# Design review: a nanobody against a PTS sugar transporter subunit IIB

The target is PTS sugar transporter subunit IIB from Collinsella aerofaciens.

Target sequence: MAKKKVLFVCATGVATSTVVEEKVIEYCKERGIDADFDQRNVASIAQIGEDFDLIVSTCQVTSQVSTPIVNGLPILTGFGDAAVYAKIAEILTA

Starting nanobody, numbered sequentially along the chain: EVQLQASGGGLVQAGGSLRLSCAASRSISDMLEMGWYRQAPGKQRELVASILRSGAIQYPDSVKGRFAISRDNAENTVYLQMNSLKPEDTAVYYCNTYDPFDNEFWGQGTQVTVSS

Structure prediction before any mutation:
């Protein structure tokens, strides 16, 4: 029953994390993966990161949280993105 | 480089079953993902099943409960069991894989035709 929750973060620019979020949403839709998605500034991770099942970041994350963190830049660039998508799918369907 | 050979297509009546095979030219145990796609005339290619290296499996809603993907690492082969087939499942079916280095490889298609 419980949907997995994904947090998209970046340092300043909304555009890069928004593009990554859109692509991940489409990937999940194609595969029937049901999840909730949210977007915040990277500074929010210290306060709310533990409430999520996965964090996808386009910037360096220095906060210490137990939530898995995945580098979203390969999704933005399209280079090396299959490995990132596979990791996301594994986490969201575990 | 991975070569994939898809086979097992054919003509089947609605409600029937068919099993597709995708034989790989090398070990598949380390592939990031293996998948089956289909393309009907005039339509875009769509995913119908995927299996990750971990064994996790995903299906789109259109085939969930009717199709089953499986793999046999000893035979370097991925299968697609298609049950309760409908005329709308008629398409050319393709298998693909992503290797550990993010390279994508496709097999040749196999035609599946479901008659009423």
């Amino acid at each position: 029953m419980a949907k997995k929750k994904v947090l998209f973060v970046c340092a300043t620019g909304v555009a890069t994390s928004t593009v990554v979020e859109e692509k991940v949403i489409e990937y999940c839709k194609e595969r029937g993966i049901d999840a909730d998605f949210d977007q915040r500034n990277v500074a929010s991770i210290a306060q709310i990161g533990e409430d999520f099942d996965l964090i996808v970041s386009t910037c360096q994350v220095t906060s210490q949280v137990s939530t898995p963190i995945v580098n979203g830049l390969p999704i933005l660039t399209g280079f090396g993105d299959a490995a990132v998508y596979a990791k996301i799918a594994e986490i969201l369907t575990a | 480089e991975v070569q994939l050979q898809a086979s097992g297509g054919g003509l089947v009546q609605a409600g029937g079953s068919l099993r597709l095979s995708c034989a790989a030219s090398r070990s598949i145990s380390d592939m990031l993902e293996m998948g089956w796609y289909r393309q009907a005339p005039g339509k875009q290619r769509e995913l119908v099943a995927s299996i990750l290296r971990s064994g996790a499996i995903q299906y789109p809603d259109s085939v969930k409960g009717r199709f089953a993907i499986s793999r046999d690492n000893a035979e370097n082969t991925v299968y697609l069991q298609m049950n309760s087939l409908k005329p709308e499942d008629t398409a050319v079916y393709y298998c693909n894989t992503y290797d550990p280095f993010d390279n994508e490889f496709w097999g040749q298609g196999t035609q599946v035709t479901v008659s009423s």

All structures and binding effects described here come from computed models of the complex, and none has been measured.

## The CDR1 and CDR3 contacts

The first mutant changes E to W at position 33, in the binder's CDR1, where the glutamate forms a salt bridge with target R31. The modelled interaction gets much weaker, and the starting design remains the parent sequence. No reliable binding pose emerges. Tryptophan cannot supply the negative charge that pairs with arginine, and its bulk probably adds to the problem.

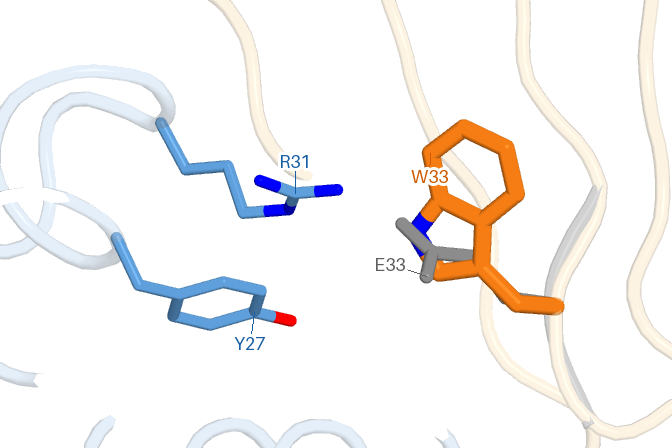
E to W at position 33, laid onto the parent's pose near target Y27 and R31, with the old side chain gray, the new one orange and target residues blue. In every panel, a dashed line is a polar contact in that particular model; a bond that most other predictions lack is treated as absent in the text.

The next mutant combines L to F at position 32, E to Q at 33, Y to H at 98 and D to L at 102. In the parent, binder L32 rests on target A83, binder E33 pairs with target R31, and binder Y98 lies against target A82. Binder D102 packs against target G80 and A82 and hydrogen-bonds to the backbone of A82 and A83. This is a far poorer predicted binder, with no dependable pose. Losing the salt bridge is a plausible cause, but the mutations cannot be judged separately.

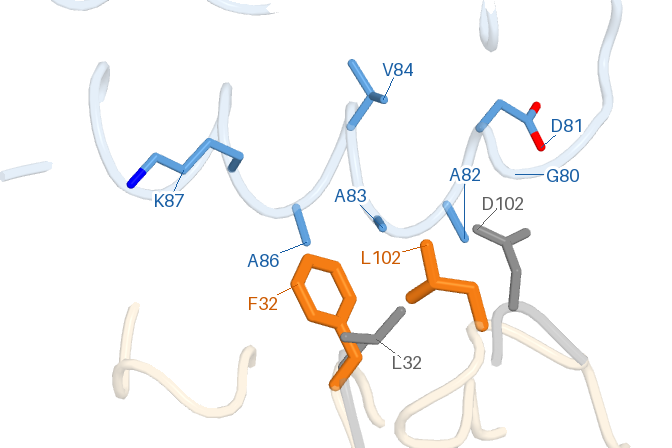
D to L at position 102 and L to F at 32, laid onto the parent's pose near target G80, D81, A82, A83 and A86.

## CDR2 and the neighbouring contacts

Binder L52, in CDR2, lies across the target helix at A86, A89 and E90. Changing L to T at position 52 is predicted to destabilize the complex severely. The model cannot place this mutant with confidence. Threonine is shorter and more polar, so it likely fails to cover the alanine methyl groups that leucine reaches.

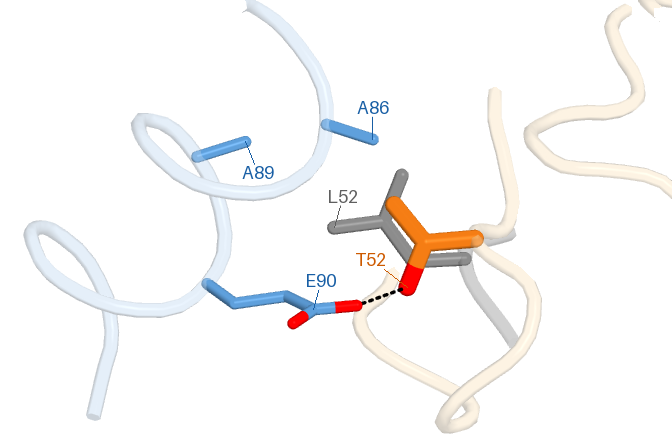
L to T at position 52, with target A86, A89 and E90.

In CDR3, D to Y at position 102 replaces the aspartate that bonds to the target backbone at A82 and A83 while sitting near the like charge of target D81. The modelled interaction weakens sharply, and no trustworthy pose remains. The charge repulsion would be gone, but a large ring probably cannot fit so close to the target's main chain.

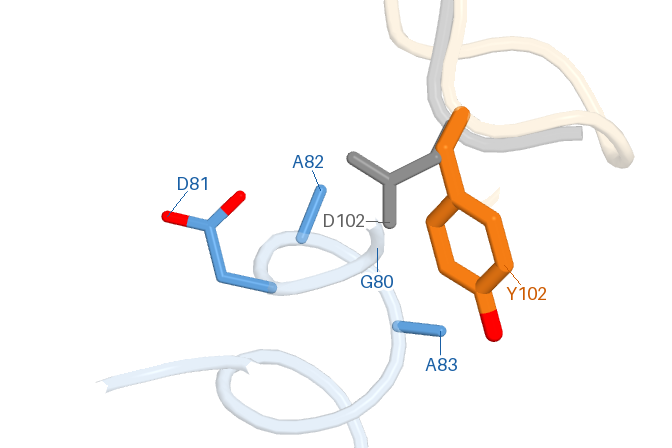
Y in place of D at position 102, laid onto the parent's pose beside target G80, D81, A82 and A83.

Binder Y59, at the end of CDR2, only grazes target R31 and G32. With Y to L at position 59, the nanobody is a much poorer predicted binder and has no well-defined pose. Such light contacts do not explain so large an effect.

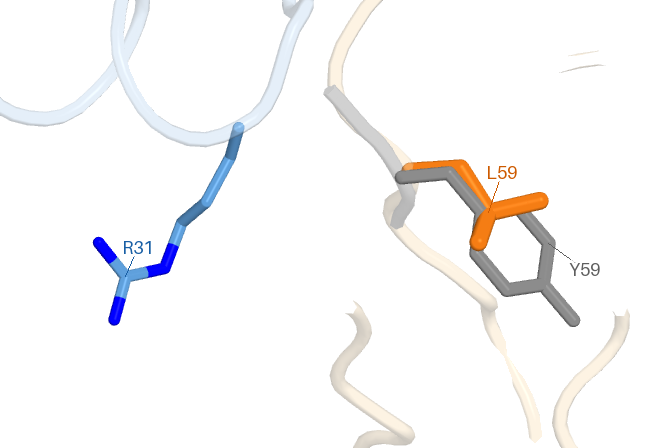
Y to L at position 59, with target R31.

Another mutant makes R to A at position 53, Q to L at 58, Y to F at 98 and D to S at 102. Binder R53 has no consistent contact, while binder Q58 lies against target R31, I33 and T93. Binder Y98 and D102 both meet target A82, with the aspartate close to target D81. The modelled interaction gets much stronger, and this mutant becomes the parent sequence.

Binder A53 now brushes target E90, binder L58 packs against target R31 and I33, and binder F98 keeps the contact with target A82. Binder S102 rests on target G80 and A82 and hydrogen-bonds to the backbone of G80 and A83. The unchanged binder E33 also gains a hydrogen bond to target Y27. Serine plausibly relieves the charge repulsion, and leucine suits the nonpolar surface of an isoleucine and an arginine stem, but no single mutation can take the credit.

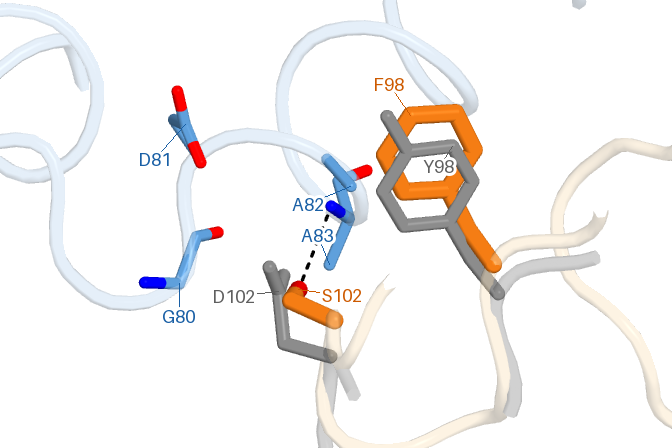
D to S at position 102 and Y to F at 98, with target G80, D81, A82 and A83.

From this parent, A to N at position 53 alters a residue in only slight contact with target E90. The modelled interaction is essentially unchanged, so alanine stays. Asparagine makes the same glancing contact, which suggests that this side chain contributes little.

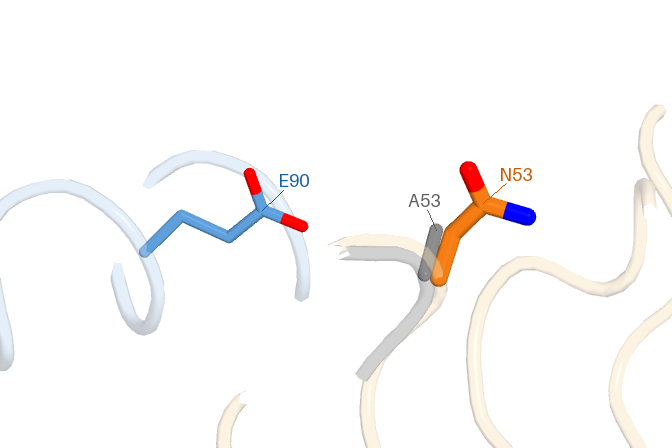
A to N at position 53, next to target E90.

Binder L52 now sits on target A89 and E90. The mutation L to F at position 52 is predicted to destabilize the complex considerably. Phenylalanine keeps those contacts and reaches target A86 as well, but binder S102 loses its hydrogen bond to the backbone of target G80. The ring may prop the nanobody away from its preferred seat, so extra contact in one place costs fit in another.

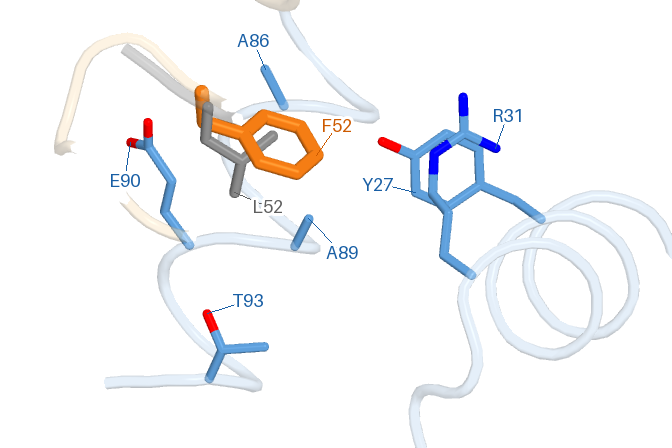
L to F at position 52, with target residues including A86, A89 and E90.

## The target's G80 to A83 stretch and R31 patch

The mutation S to Y at position 102 replaces the serine that tucks against target G80 and A82 and bonds to the backbone of G80 and A83. The result is a far poorer predicted binder that the model cannot dock reliably. Tyrosine has a hydroxyl too, but it sits at the end of a ring that is likely too large for this spot.

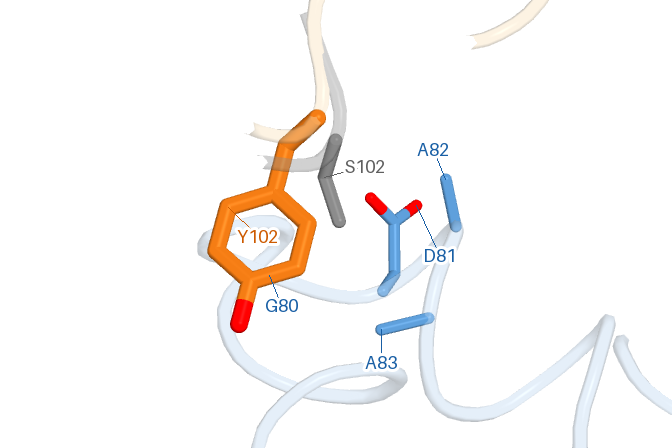
S to Y at position 102, with target G80, D81, A82 and A83.

Binder L58 covers target R31 and I33. On changing L to R at position 58, the modelled interaction gets much weaker and the pose becomes uncertain. A positive charge beside target R31 would be repelled, and it is a poor match for the isoleucine.

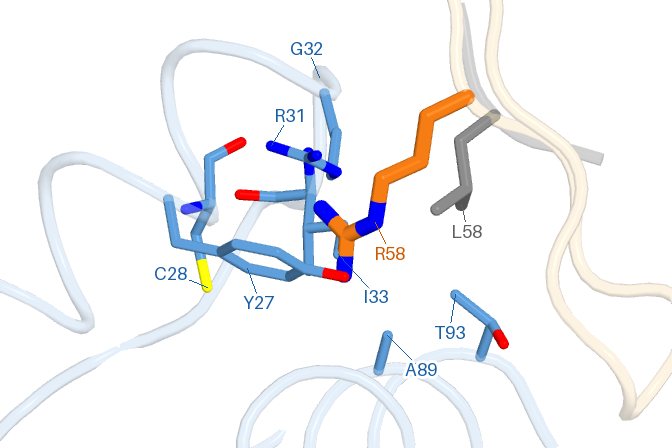
L to R at position 58, laid onto the parent's pose among target residues including Y27, R31, I33 and T93.

With S to L at position 102, a nonpolar side chain replaces the serine that bonds to the target backbone at G80 and A83. The mutation is predicted to destabilize the complex greatly, leaving no credible pose. As with tyrosine, crowding against the target's main chain is the likely reason.

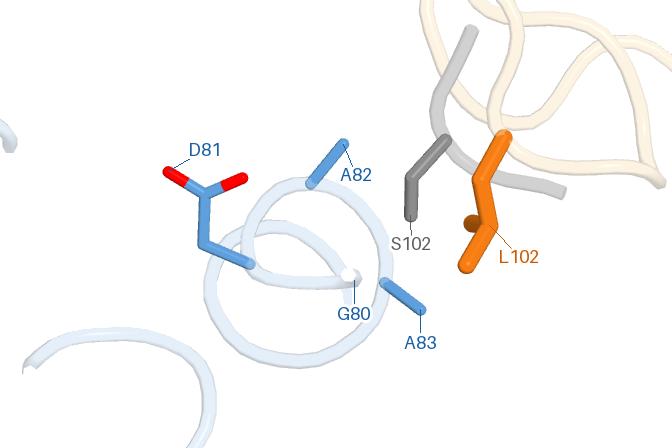
S to L at position 102, beside target G80, D81, A82 and A83.

One mutant joins E to V at position 33, S to A at 50, S to N at 54 and S to F at 102. In the parent, binder E33 engages target Y27 and R31, and binder S50 lightly touches target R31. Binder S54 hydrogen-bonds to target E90 through both backbone and side chain, and binder S102 sits at target G80, A82 and A83. Predicted binding is far poorer, with no settled pose. The lost glutamate or the ring at 102 could each account for this, so little can be concluded about positions 50 and 54.

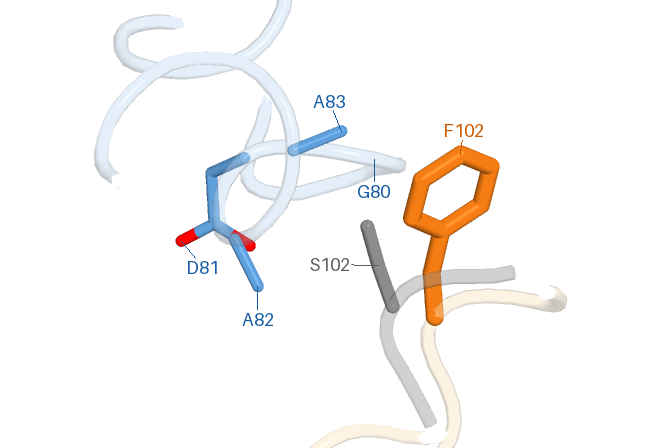
S to F at position 102, laid onto the parent's pose near target G80, D81, A82 and A83.

## In and around CDR1 and CDR2

Binder M34, in CDR1, makes no regular contact with the target. Changing M to T at position 34 is predicted to stabilize the complex, and the mutation is carried into the parent sequence. Threonine makes no steady contact either, but nearby binder L32 now also packs against target A86. Position 34 usually points into a nanobody's core, so the smaller residue may subtly reposition the loop.

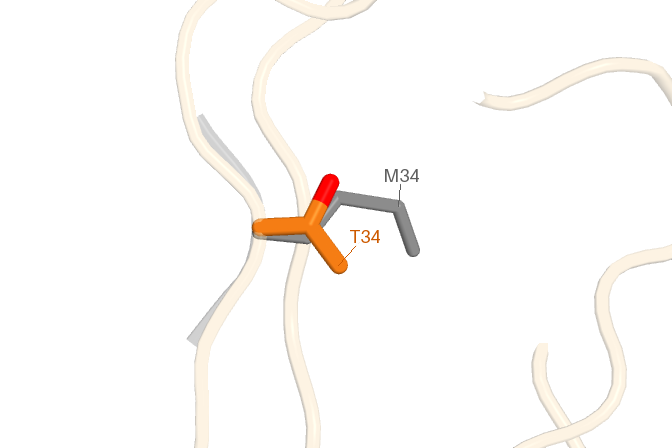
M to T at position 34, with no target residue close enough to draw.

The mutation I to T at position 57 affects a CDR2 residue that likewise has no lasting target contact. This mutant is a better predicted binder and takes over as the parent sequence. The threonine also stays clear of the target, so the contacts offer no explanation. An indirect effect on the strand carrying binder L58 and Y59 is possible.

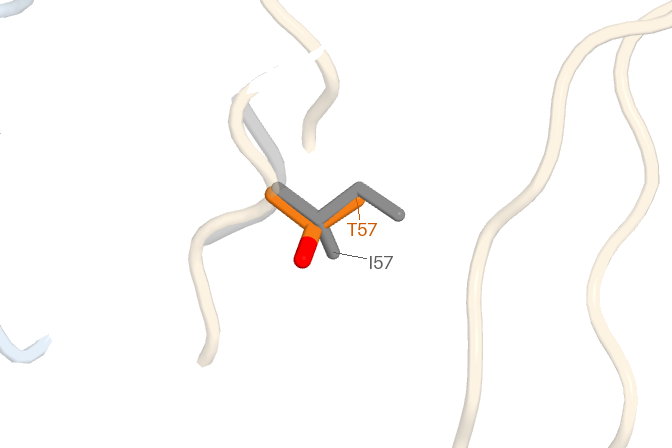
I to T at position 57, with no target residue within drawing range.

In the current parent, the backbone of binder Y59 hydrogen-bonds to the backbone of target R31 and G32. This time Y to L at position 59 leaves the modelled interaction about the same, and tyrosine is retained. Leucine keeps the bond to target R31, though not the one to G32. Main-chain bonding needs no particular side chain, which may explain the tolerance. The same mutation fares far worse in the starting design, so its effect depends on the surrounding sequence.

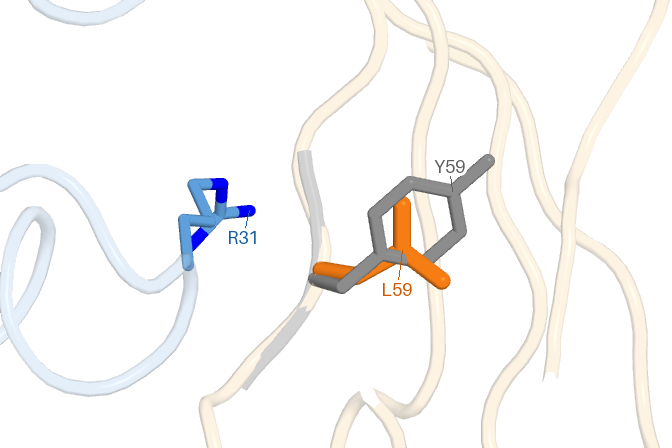
Y to L at position 59 in the current parent, with target R31.

Binder E33 holds both its salt bridge to target R31 and its hydrogen bond to target Y27. With E to Y at position 33, the modelled interaction gets far weaker and no confident placement is found. Tyrosine can hydrogen-bond, but like tryptophan it is bulky and uncharged, which points again to a need for the carboxylate.

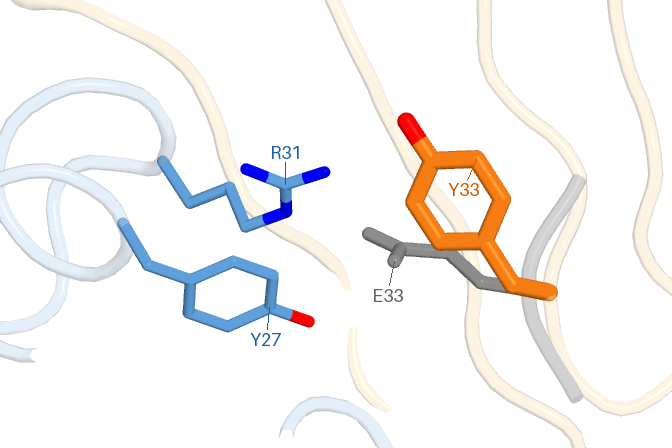
E to Y at position 33, laid onto the parent's pose beside target Y27 and R31.

A further mutant carries L to I at position 32, E to Y at 33, L to F at 52 and L to Y at 58. These binder leucines pack, respectively, against target A82, A83 and A86, against A89 and E90, and against R31 and I33. The glutamate pairs with target R31 and Y27. The combination is predicted to destabilize the complex heavily, and its pose is unresolved. The mutations at 33 and 52 are each harmful alone, so this says little about the other two.

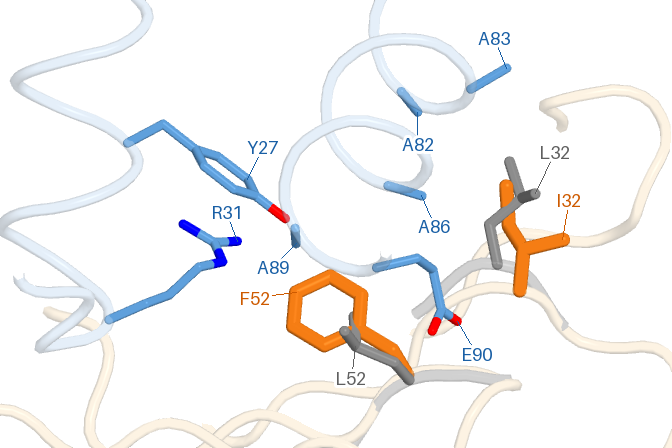
L to F at position 52 and L to I at 32, laid onto the parent's pose with target residues including A82, A83, A86, A89 and E90.

## The target's G80 to E90 surface

The mutation S to G at position 102 removes the side chain of a residue that packs against target G80 and A82 and bonds to the backbone of A83. The mutant is about as good a predicted binder as its parent, which keeps serine. Glycine only skims target A82, and binder L32 loses its own contact with that residue. Since giving up the hydrogen bond costs so little, small size appears to matter more here than the hydroxyl.

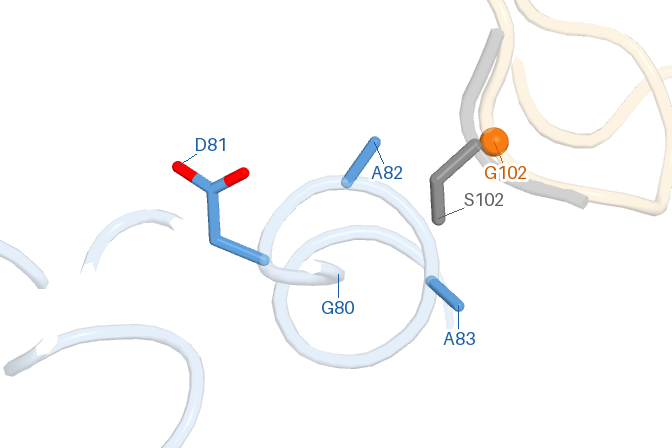
S to G at position 102, with target G80, D81, A82 and A83.

In CDR2, a mutant combines L to Q at position 52, A to W at 53, S to P at 54 and Y to R at 59. Binder L52 rests on target A89 and E90, binder A53 and S54 hydrogen-bond to E90, and binder Y59 pairs with the target backbone at R31 and G32. The modelled interaction is much weaker, with no convincing pose. Proline has neither a backbone NH nor a hydroxyl to offer target E90, and glutamine makes a nonpolar contact polar, though neither effect is isolated.

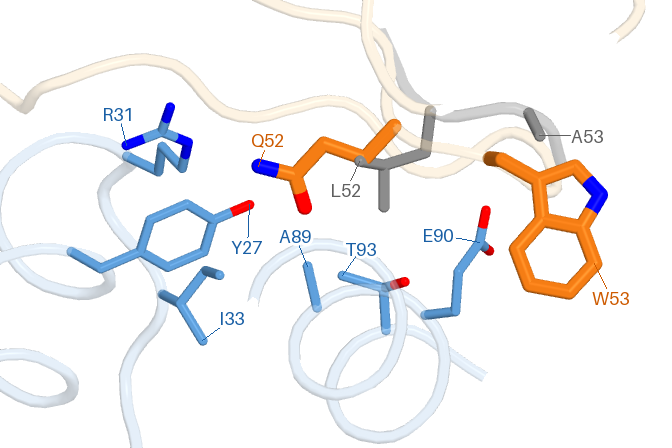
A to W at position 53 and L to Q at 52, laid onto the parent's pose with target residues including R31, A89, E90 and T93.

## What the target wants from a binder

The best design overall carries M to T at position 34, R to A at 53, I to T at 57, Q to L at 58, Y to F at 98 and D to S at 102. It is a far better predicted binder than the starting nanobody, and its interface is modelled with confidence.

Final sequence: EVQLQASGGGLVQAGGSLRLSCAASRSISDMLETGWYRQAPGKQRELVASILASGATLYPDSVKGRFAISRDNAENTVYLQMNSLKPEDTAVYYCNTFDPFSNEFWGQGTQVTVSS

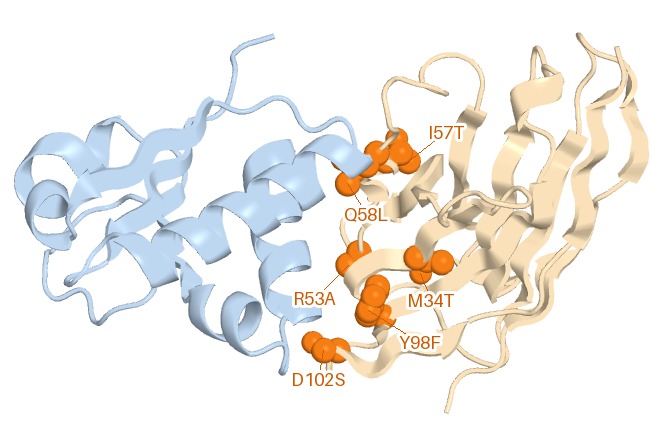
The whole final complex, with the target pale blue, the binder pale orange and side chains that differ from the start shown as orange spheres.

Around target Y27 and R31, the predictions favor glutamate at binder position 33, flanked by nonpolar packing from binder L47 on target R31 and binder L58 on target R31 and I33. Aromatic rings at 33 and arginine at 58 are best avoided. Binder Y59 and K64 add hydrogen bonds to the target backbone around G32, although leucine can stand in at 59 in the improved sequence.

Along the alanine-rich target helix, the models favor a close nonpolar fit, with binder L32 on target A82, A83 and A86, binder F98 on A82, and binder L52 on A89 and E90. Leucine at 52 does much better than either threonine or phenylalanine. Target E90 takes hydrogen bonds from the backbone of binder A53 and S54 and from the serine hydroxyl, so those donors are worth preserving.

Beside target G80 to A83, the predictions favor a small, uncharged residue at binder position 102. Serine or glycine fits, whereas leucine and tyrosine do not, and an acid faces the like charge of target D81. Threonines at binder positions 34 and 57 improve predicted binding without steady target contact. Across the contact surface itself, the predictions favor compact side chains that preserve the polar pairings with target R31 and E90 over added bulk.